Designing a minibinder for a Rheinheimera tetratricopeptide repeat protein

A histidine sits in the first helix of this target, with other histidines close by. Its ring can donate a hydrogen bond, accept one or lie flat against a neighbour, which gives a binder several ways to approach it. The target is a tetratricopeptide repeat protein from Rheinheimera, possibly just one domain of it, and the binder is a helical design of 89 residues.

Target sequence: MDTIEQWKHLIRHANSAFAHEHFQLAAALYQQAALLLAEAWPDYQQQIQAADSHHGQDSITLLIICFSISIQNLAETYARQQRWRRCLSTLNRSLTQVQQLQQTIPSAHPANVALLRESCNLRRELCRLSQLSAQPTPSSSGATMLPASPSVH

Starting binder: SLSDVVDLFLKIEKAQEEYRGNPKALREYVAELFDELLESAFSSDDDDDDDDFFGDSKYQVRQALREMYEYLREEGSSLAPIFDDYYPA

Predicted complex (target, then binder):
């Protein structure tokens, strides 16, 4: 099973667990999904250095987007558990990881567009969840984070 | 750790396909995996360090295992009878 198919499998279960309010399981599944993609990054970077095919470029772009989705859902899961320190640190570390990856890719490479967009998305979520963490509201919050998957759209 | 719970979940899912038509063998295999995970979780084999994202407590692992049991029961009734015999209400 290739990396993206493994990711889809994990995400499908993570989203279902989240919908059933199994937040510890959902967090474990989202975390494994993000780890799976981060561990694949060096192989995809090597394909960029080889400069050989469109598949290499499309693959790393998809991987960056899927990683960002996994992290945003993981952070939302921590927020539902009111684990705000873990929620915000997850977003901050992942934003740093994305920015570090951006520094290793040639500036003209199309993957930089995805890296910039996902950095902005992670920053937006960091701001939103930082504001929610300051509210003394019960966990029945109306934060409607649908588990968005690139393959769903 | 929580990654061990995910590994167990995926092994059970794969075993369900491999042991189609042999529910007793599936139950014995799953029970073995469950016992191994519980022994590892309580042996105090400190596989976490405190520096990065981690903080998997024994409580969080136990809650994730309970949630996995409930999830498998809700999503696939064929798996639920196996866990019900192992963890009676």
């Amino acid at each position: 099973m290739d990396t993206i198919e493994q990711w889809k499998h994990l995400i499908r279960h993570a989203n279902s667990a989240f919908a059933h309010e199994h937040f510890q399981l959902a967090a474990a599944l989202y975390q494994q999904a993000a780890l799976l993609l981060a561990e694949a990054w060096p192989d995809y970077q090597q394909q960029i250095q080889a400069a050989d095919s469109h598949h290499g470029q499309d693959s790393i772009t998809l991987l960056i987007i899927c990683f960002s989705i996994s992290i945003q859902n993981l952070a939302e899961t921590y927020a539902r558990q009111q684990r705000w320190r873990r929620c915000l640190s997850t977003l901050n570390r992942s934003l740093t990881q994305v920015q570090q990856l951006q520094q290793t890719i040639p500036s003209a490479h199309p993957a930089n567009v995805a890296l910039l967009r996902e950095s902005c998305n992670l920053r937006r979520e960091l701001c939103r969840l930082s504001q929610l963490s300051a509210q003394p509201t019960p966990s029945s919050s109306g934060a409607t984070m649908l588990p968005a998957s690139p393959s769903v759209h | 750790s929580l990654s061990d719970v995910v590994d167990l979940f995926l092994k059970i899912e794969k075993a369900q396909e491999e042991y189609r038509g042999n529910p007793k063998a599936l139950r014995e295999y799953v029970a073995e995996l469950f016992d191994e995970l519980l022994e590892s979780a309580f042996s105090s084999d400190d596989d976490d360090d405190d520096d990065d994202f981690f903080g998997d407590s024994k409580y969080q692992v136990r809650q994730a295992l309970r949630e996995m049991y409930e999830y498998l029961r809700e999503e696939g009734s064929s798996l639920a009878p196996i866990f019900d015999d192992y963890y009676p209400a």

Nothing here is measured in a lab: every structure and every effect comes from computation. Each candidate adds substitutions to the reference, meaning the best design so far, and is compared with it.

1. Do F9Y, L10E and D51A cost us any predicted binding? Result: yes, a great deal. In the reference, F9 and L10 of binder helix 1 rest against target H13 and L10, respectively, while loop residue D51 has no regular partner. The candidate cannot be placed reliably on the target. Bringing a hydroxyl and a charge into a hydrophobic contact is a plausible cause, though the substitutions are not tested separately.

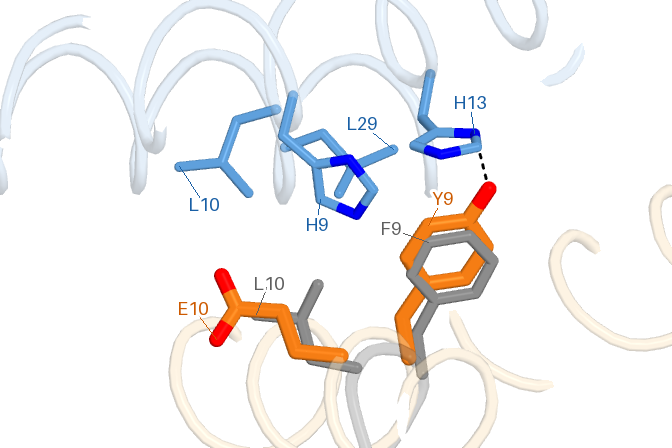
F9Y and L10E beside target H9, L10, H13 and L29, with old side chains in gray, new ones in orange and target residues in blue. These views use one predicted model apiece and draw its polar contacts as dashes; the discussion ignores those that don't recur across predictions.

2. Does the L2V, E13D, F53H variant enhance modelled binding? Result: no, it reduces it. In binder helix 1, valine keeps the contact L2 has with target A28. E13 hydrogen-bonds to target H9 and H13, but the shorter aspartate bonds only to H9 in this model. In the binder loop, histidine gives up the packing of F53 against target R93. Binder A64 also leaves target Q24, while F9 gains target L29. No single change can be blamed.

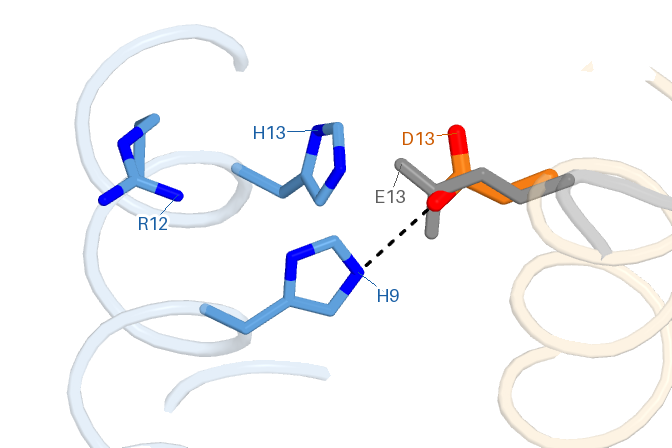
E13D with target H9, R12 and H13.

3. Should V6I, L10F and G55V make the binder stick better? Result: no, predicted binding gets worse. Isoleucine keeps the contacts of V6 with target A28, L29 and Q32, and phenylalanine extends from target L10 to H9, H13 and L29. In the loop, valine loses the faint touch of G55 on target R86, and binder F54 loses its backbone hydrogen bond to that arginine. The loop may need glycine's flexibility, or helix 1 may be crowded.

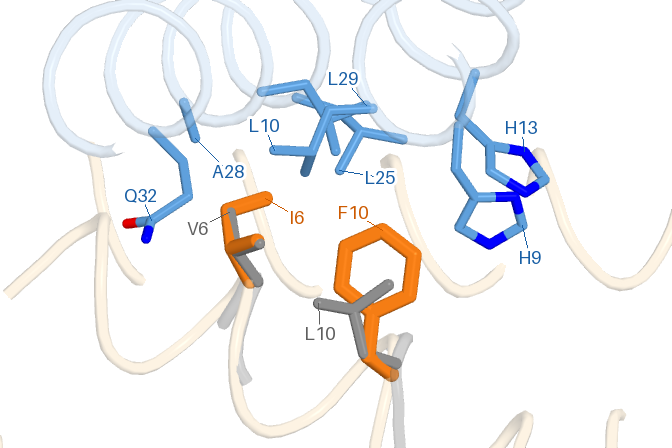
V6I and L10F among target H9, L10, H13, L25, A28, L29 and Q32.

4. Would E13K, E74D and I82V be a step backward? Result: yes, computed binding worsens. Lysine lies against target H13 but loses the hydrogen bonds of E13 to H9 and H13. In binder helix 3, aspartate only grazes target H20 and H22, where E74 hydrogen-bonds to H22. Position 82, in helix 4, stays out of the interface, and binder F9 gains target L29. The likely problem is the missing bonds to histidines: lysine cannot accept a hydrogen bond, and aspartate has less reach than glutamate.

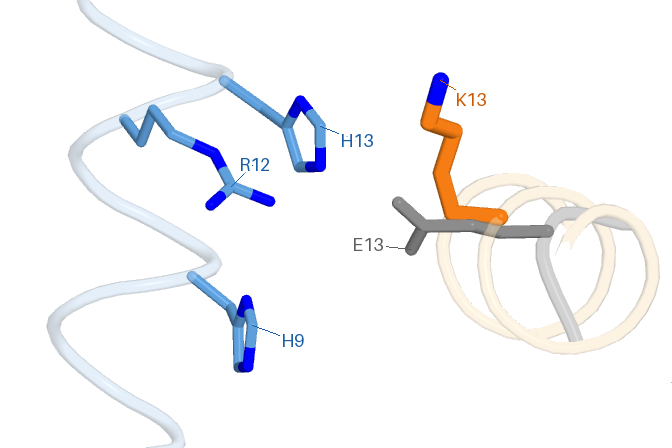
E13K with target H9, R12 and H13.

5. Is there a predicted price for G55D, Q60N and E67R? Result: yes, a large loss of binding. In the reference, G55 skims target R86, and Q60 in binder helix 3 rests on target Q24. E67 packs against target H22 and Q24 and hydrogen-bonds to the backbone of Q24 and L25. The candidate has no dependable bound arrangement. Arginine is the main suspect, since it cannot replace a carboxylate as an acceptor for backbone NH groups, but the other changes may contribute.

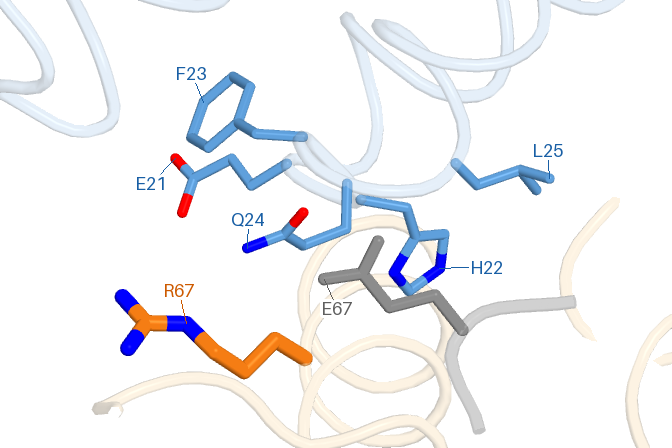
E67R, laid onto the earlier design's pose, with target E21, H22, F23, Q24 and L25.

6. Does combining V6A, Y71W and E74Y strengthen modelled binding? Result: no, it weakens it. Y71, in binder helix 3, hydrogen-bonds to target H13 and nestles among H13, S16, A17, H22 and L25, whereas tryptophan merely brushes H22. Tyrosine at 74 trades the hydrogen bond to H22 for packing on target H20. Alanine keeps the partners of V6. The binder shifts, with its F9 gaining target L25 and L29 and its F54 losing the bond to R86. Tryptophan may be too bulky for this niche.

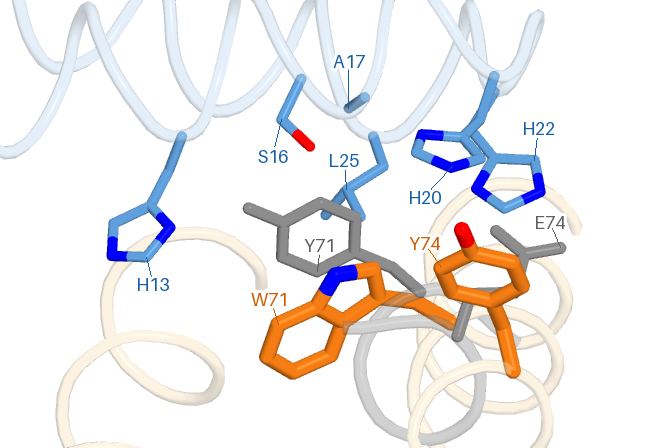
Y71W and E74Y with target H13, S16, A17, H20, H22 and L25.

7. Can we expect a tighter hold from F53L, M68I and E70D? Result: no, predicted binding declines. Leucine leaves target R93, the partner of F53, and just skims R85. In helix 3, isoleucine packs against target L25, which M68 only grazes, and position 70 stays at the edge of target H22 with either acid. These modest changes do not clearly explain the decline.

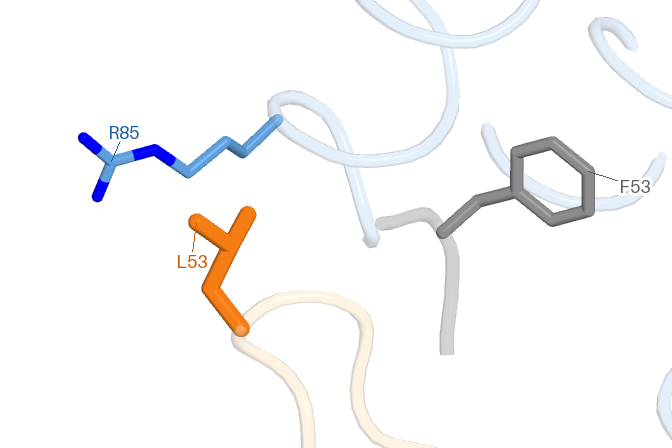
F53L beside target R85, with the old binder laid onto the new pose.

8. Would F53E set the binder back? Result: no, in the prediction it is more like standing still. The ring's packing on target R93 disappears, and the backbone at position 53 hydrogen-bonds to target R86. This lone substitution suggests that the aromatic ring is dispensable, perhaps because the loop can find other contacts among the arginines. The reference remains the starting design.

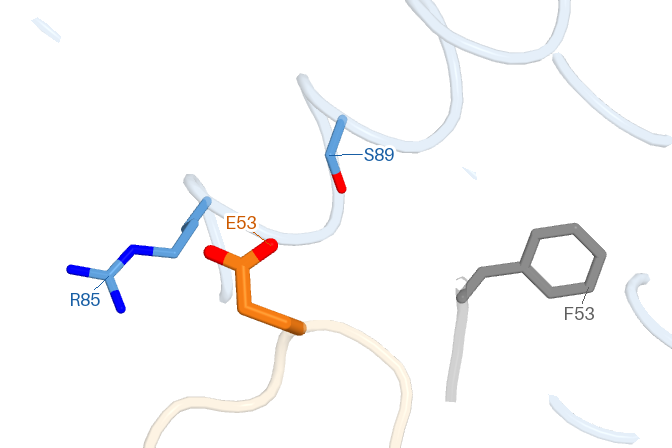
F53E near target R85 and S89, with the old binder laid onto the new pose.

9. Does Y71F cost any computed binding? Result: yes, binding falls. Phenylalanine still sits against target S16, A17, H22 and L25, but both the hydrogen bond and the packing with H13 vanish. Only a hydroxyl has been removed, so that group appears to matter, probably by tying the ring to the histidine.

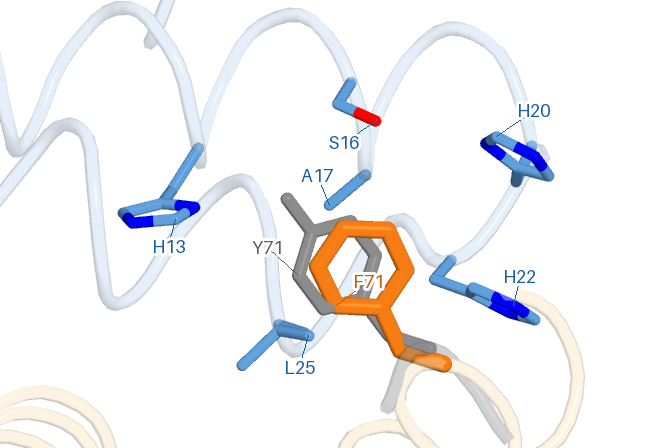
Y71F with target H13, S16, A17, H20, H22 and L25.

10. Does Q60D enhance modelled binding? Result: yes, it does. Aspartate keeps the glutamine's contact with target Q24 and adds salt bridges to target R83 and R86. Binder S3 gains a hydrogen bond to target Q32, while F54 loses its backbone bond to R86. A negative charge beside these arginines is the likely benefit, and the gain belongs to this substitution alone. Q60D joins the reference.

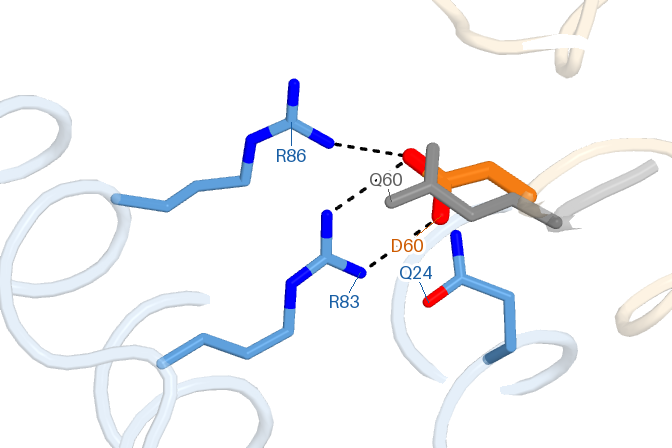
Q60D with target Q24, R83 and R86.

11. Should F9L, F53P and M68L help the binder stick? Result: yes, predicted binding improves. Leucine at 9 keeps target H13 and adds L29, a natural hydrophobic partner. Position 53 exchanges a glancing contact with target R93 for one with R86, and position 68 still only grazes target L25. Binder E74 now packs on target H20 and H22, although hydrogen bonds from S3 to target Q32 and from E67 to the target F23 backbone drop out. Better packing or a stiffer loop could be responsible. All three substitutions carry forward.

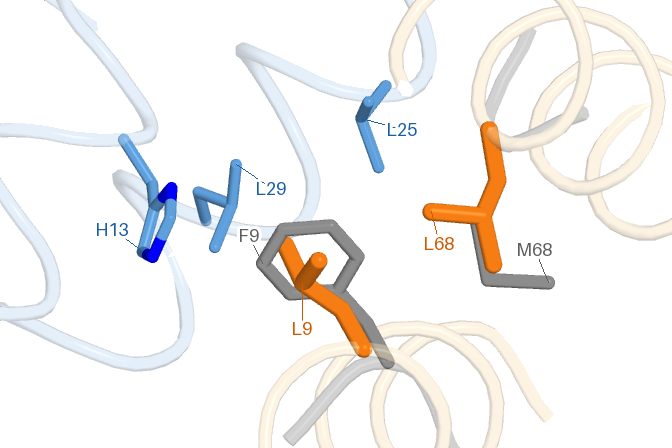
F9L and M68L with target H13, L25 and L29.

12. Would L2F, V5M and L9A be a step backward? Result: yes, computed binding worsens sharply. In the reference's helix 1, L2 rests on target A28, V5 brushes L25, and L9 lies against H13 and L29. The model finds no convincing placement for the candidate. Adding bulk near the helix's start while hollowing out position 9 may spoil the fit, but the effects cannot be separated.

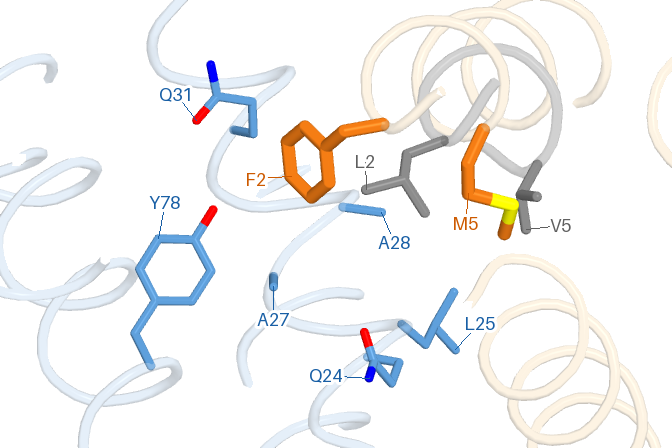
L2F and V5M near target Q24, L25, A27, A28, Q31 and Y78.

13. Do L2A, V6A and D56W sacrifice any predicted binding? Result: no, binding gains. Alanine at 2 still meets target A28, while alanine at 6 keeps Q32 but lets go of A28 and L29. In the loop, D56 has no lasting partner, whereas tryptophan covers target Q24, A27 and A28 and hydrogen-bonds to Y78. Binder S3 regains target Q32, V5 reaches A28, and D48 forms a salt bridge with R86. Tryptophan's broad ring and NH group seem well suited here, and the alanines may give it room, though none is tested alone. All three enter the reference.

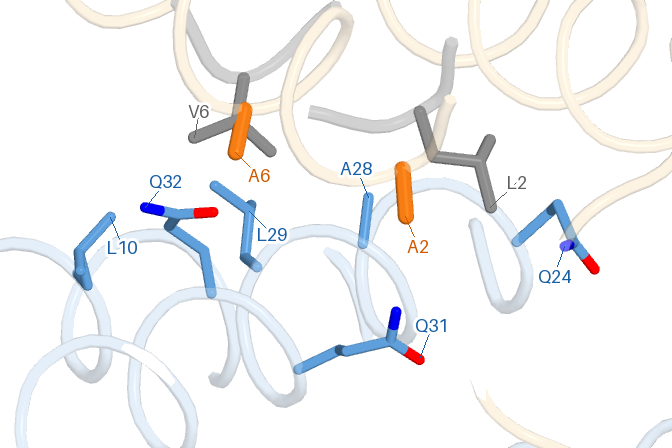
V6A and L2A with target L10, Q24, A28, L29, Q31 and Q32.

14. Does Q63E enhance modelled binding? Result: no, it is essentially unaltered. Glutamine and glutamate have similar shapes, and both lie against target Q24 from binder helix 3. The added charge finds no salt bridge, which may be why it brings no benefit. The reference keeps Q63.

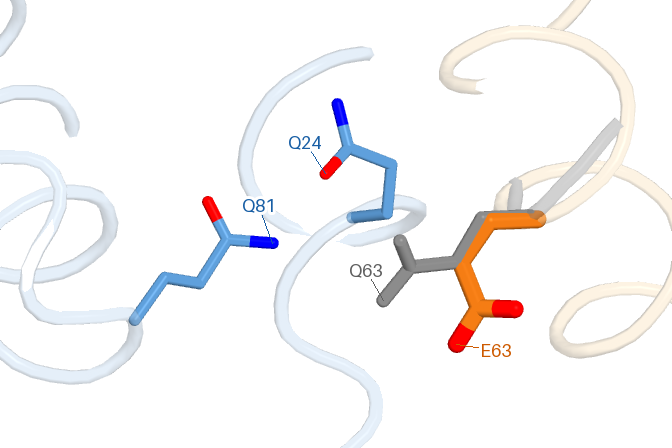
Q63E with target Q24 and Q81.

15. Might E13D, Q63E and D85K make the binder stick better? Result: no, predicted binding stays roughly where it is. This time aspartate at 13 hydrogen-bonds to both target H9 and H13, so the shorter acid can serve in this setting. Position 63 stays on target Q24, and binder position 85, in helix 4, remains away from the target. Binder V5 loses target A28, and D48 and P53 lose their bonds to R86, with little net effect. These substitutions are not kept.

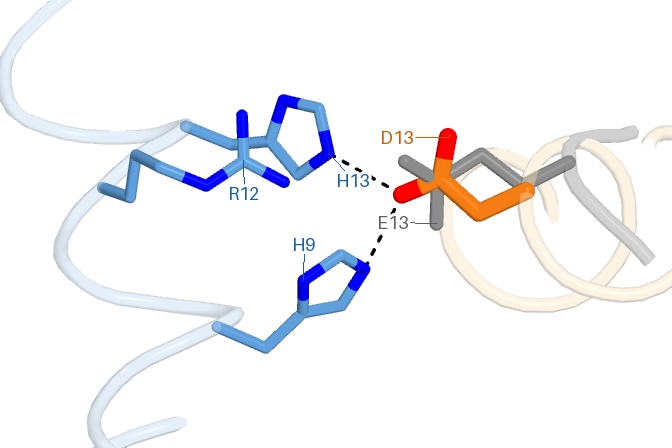
E13D with target H9, R12 and H13.

Candidate 13 is the best overall. It carries L2A, V6A, F9L, F53P, D56W, Q60D and M68L, has a confidently modelled interface, and is predicted to bind far better than the starting design.

Final binder: SASDVADLLLKIEKAQEEYRGNPKALREYVAELFDELLESAFSSDDDDDDDDPFGWSKYDVRQALRELYEYLREEGSSLAPIFDDYYPA

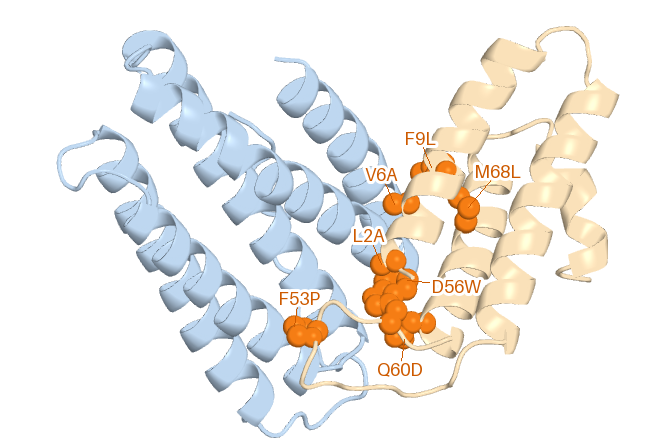
The final complex, with the target in pale blue, the binder in pale orange and side chains that differ from the start as orange spheres.

So what does this target want? Around its histidines, the predictions favor hydrogen-bonding partners: tyrosine at binder position 71 for target H13, an acid at 13 for H9 and H13, and glutamate at 74 for H22. They also favor keeping binder E67 against the target backbone from F23 to L25. At the target's arginines, they favor negative charge, most clearly aspartate at binder position 60, while D48 and D50 add salt bridges in the final model.

For packing, the favored design has leucines at binder positions 9 and 10 against target L29 and L10, alanines at 2 and 6, and tryptophan at 56 beside target A28 and Y78. That evidence comes from combined substitutions. Binder positions 53 and 63 appear more tolerant.

The clearest thing to avoid is removing the hydroxyl of binder Y71. More tentatively, the predictions argue against tryptophan there, positive charge at binder positions 13 or 67, charge at 10, tyrosine or alanine at 9, and replacing G55.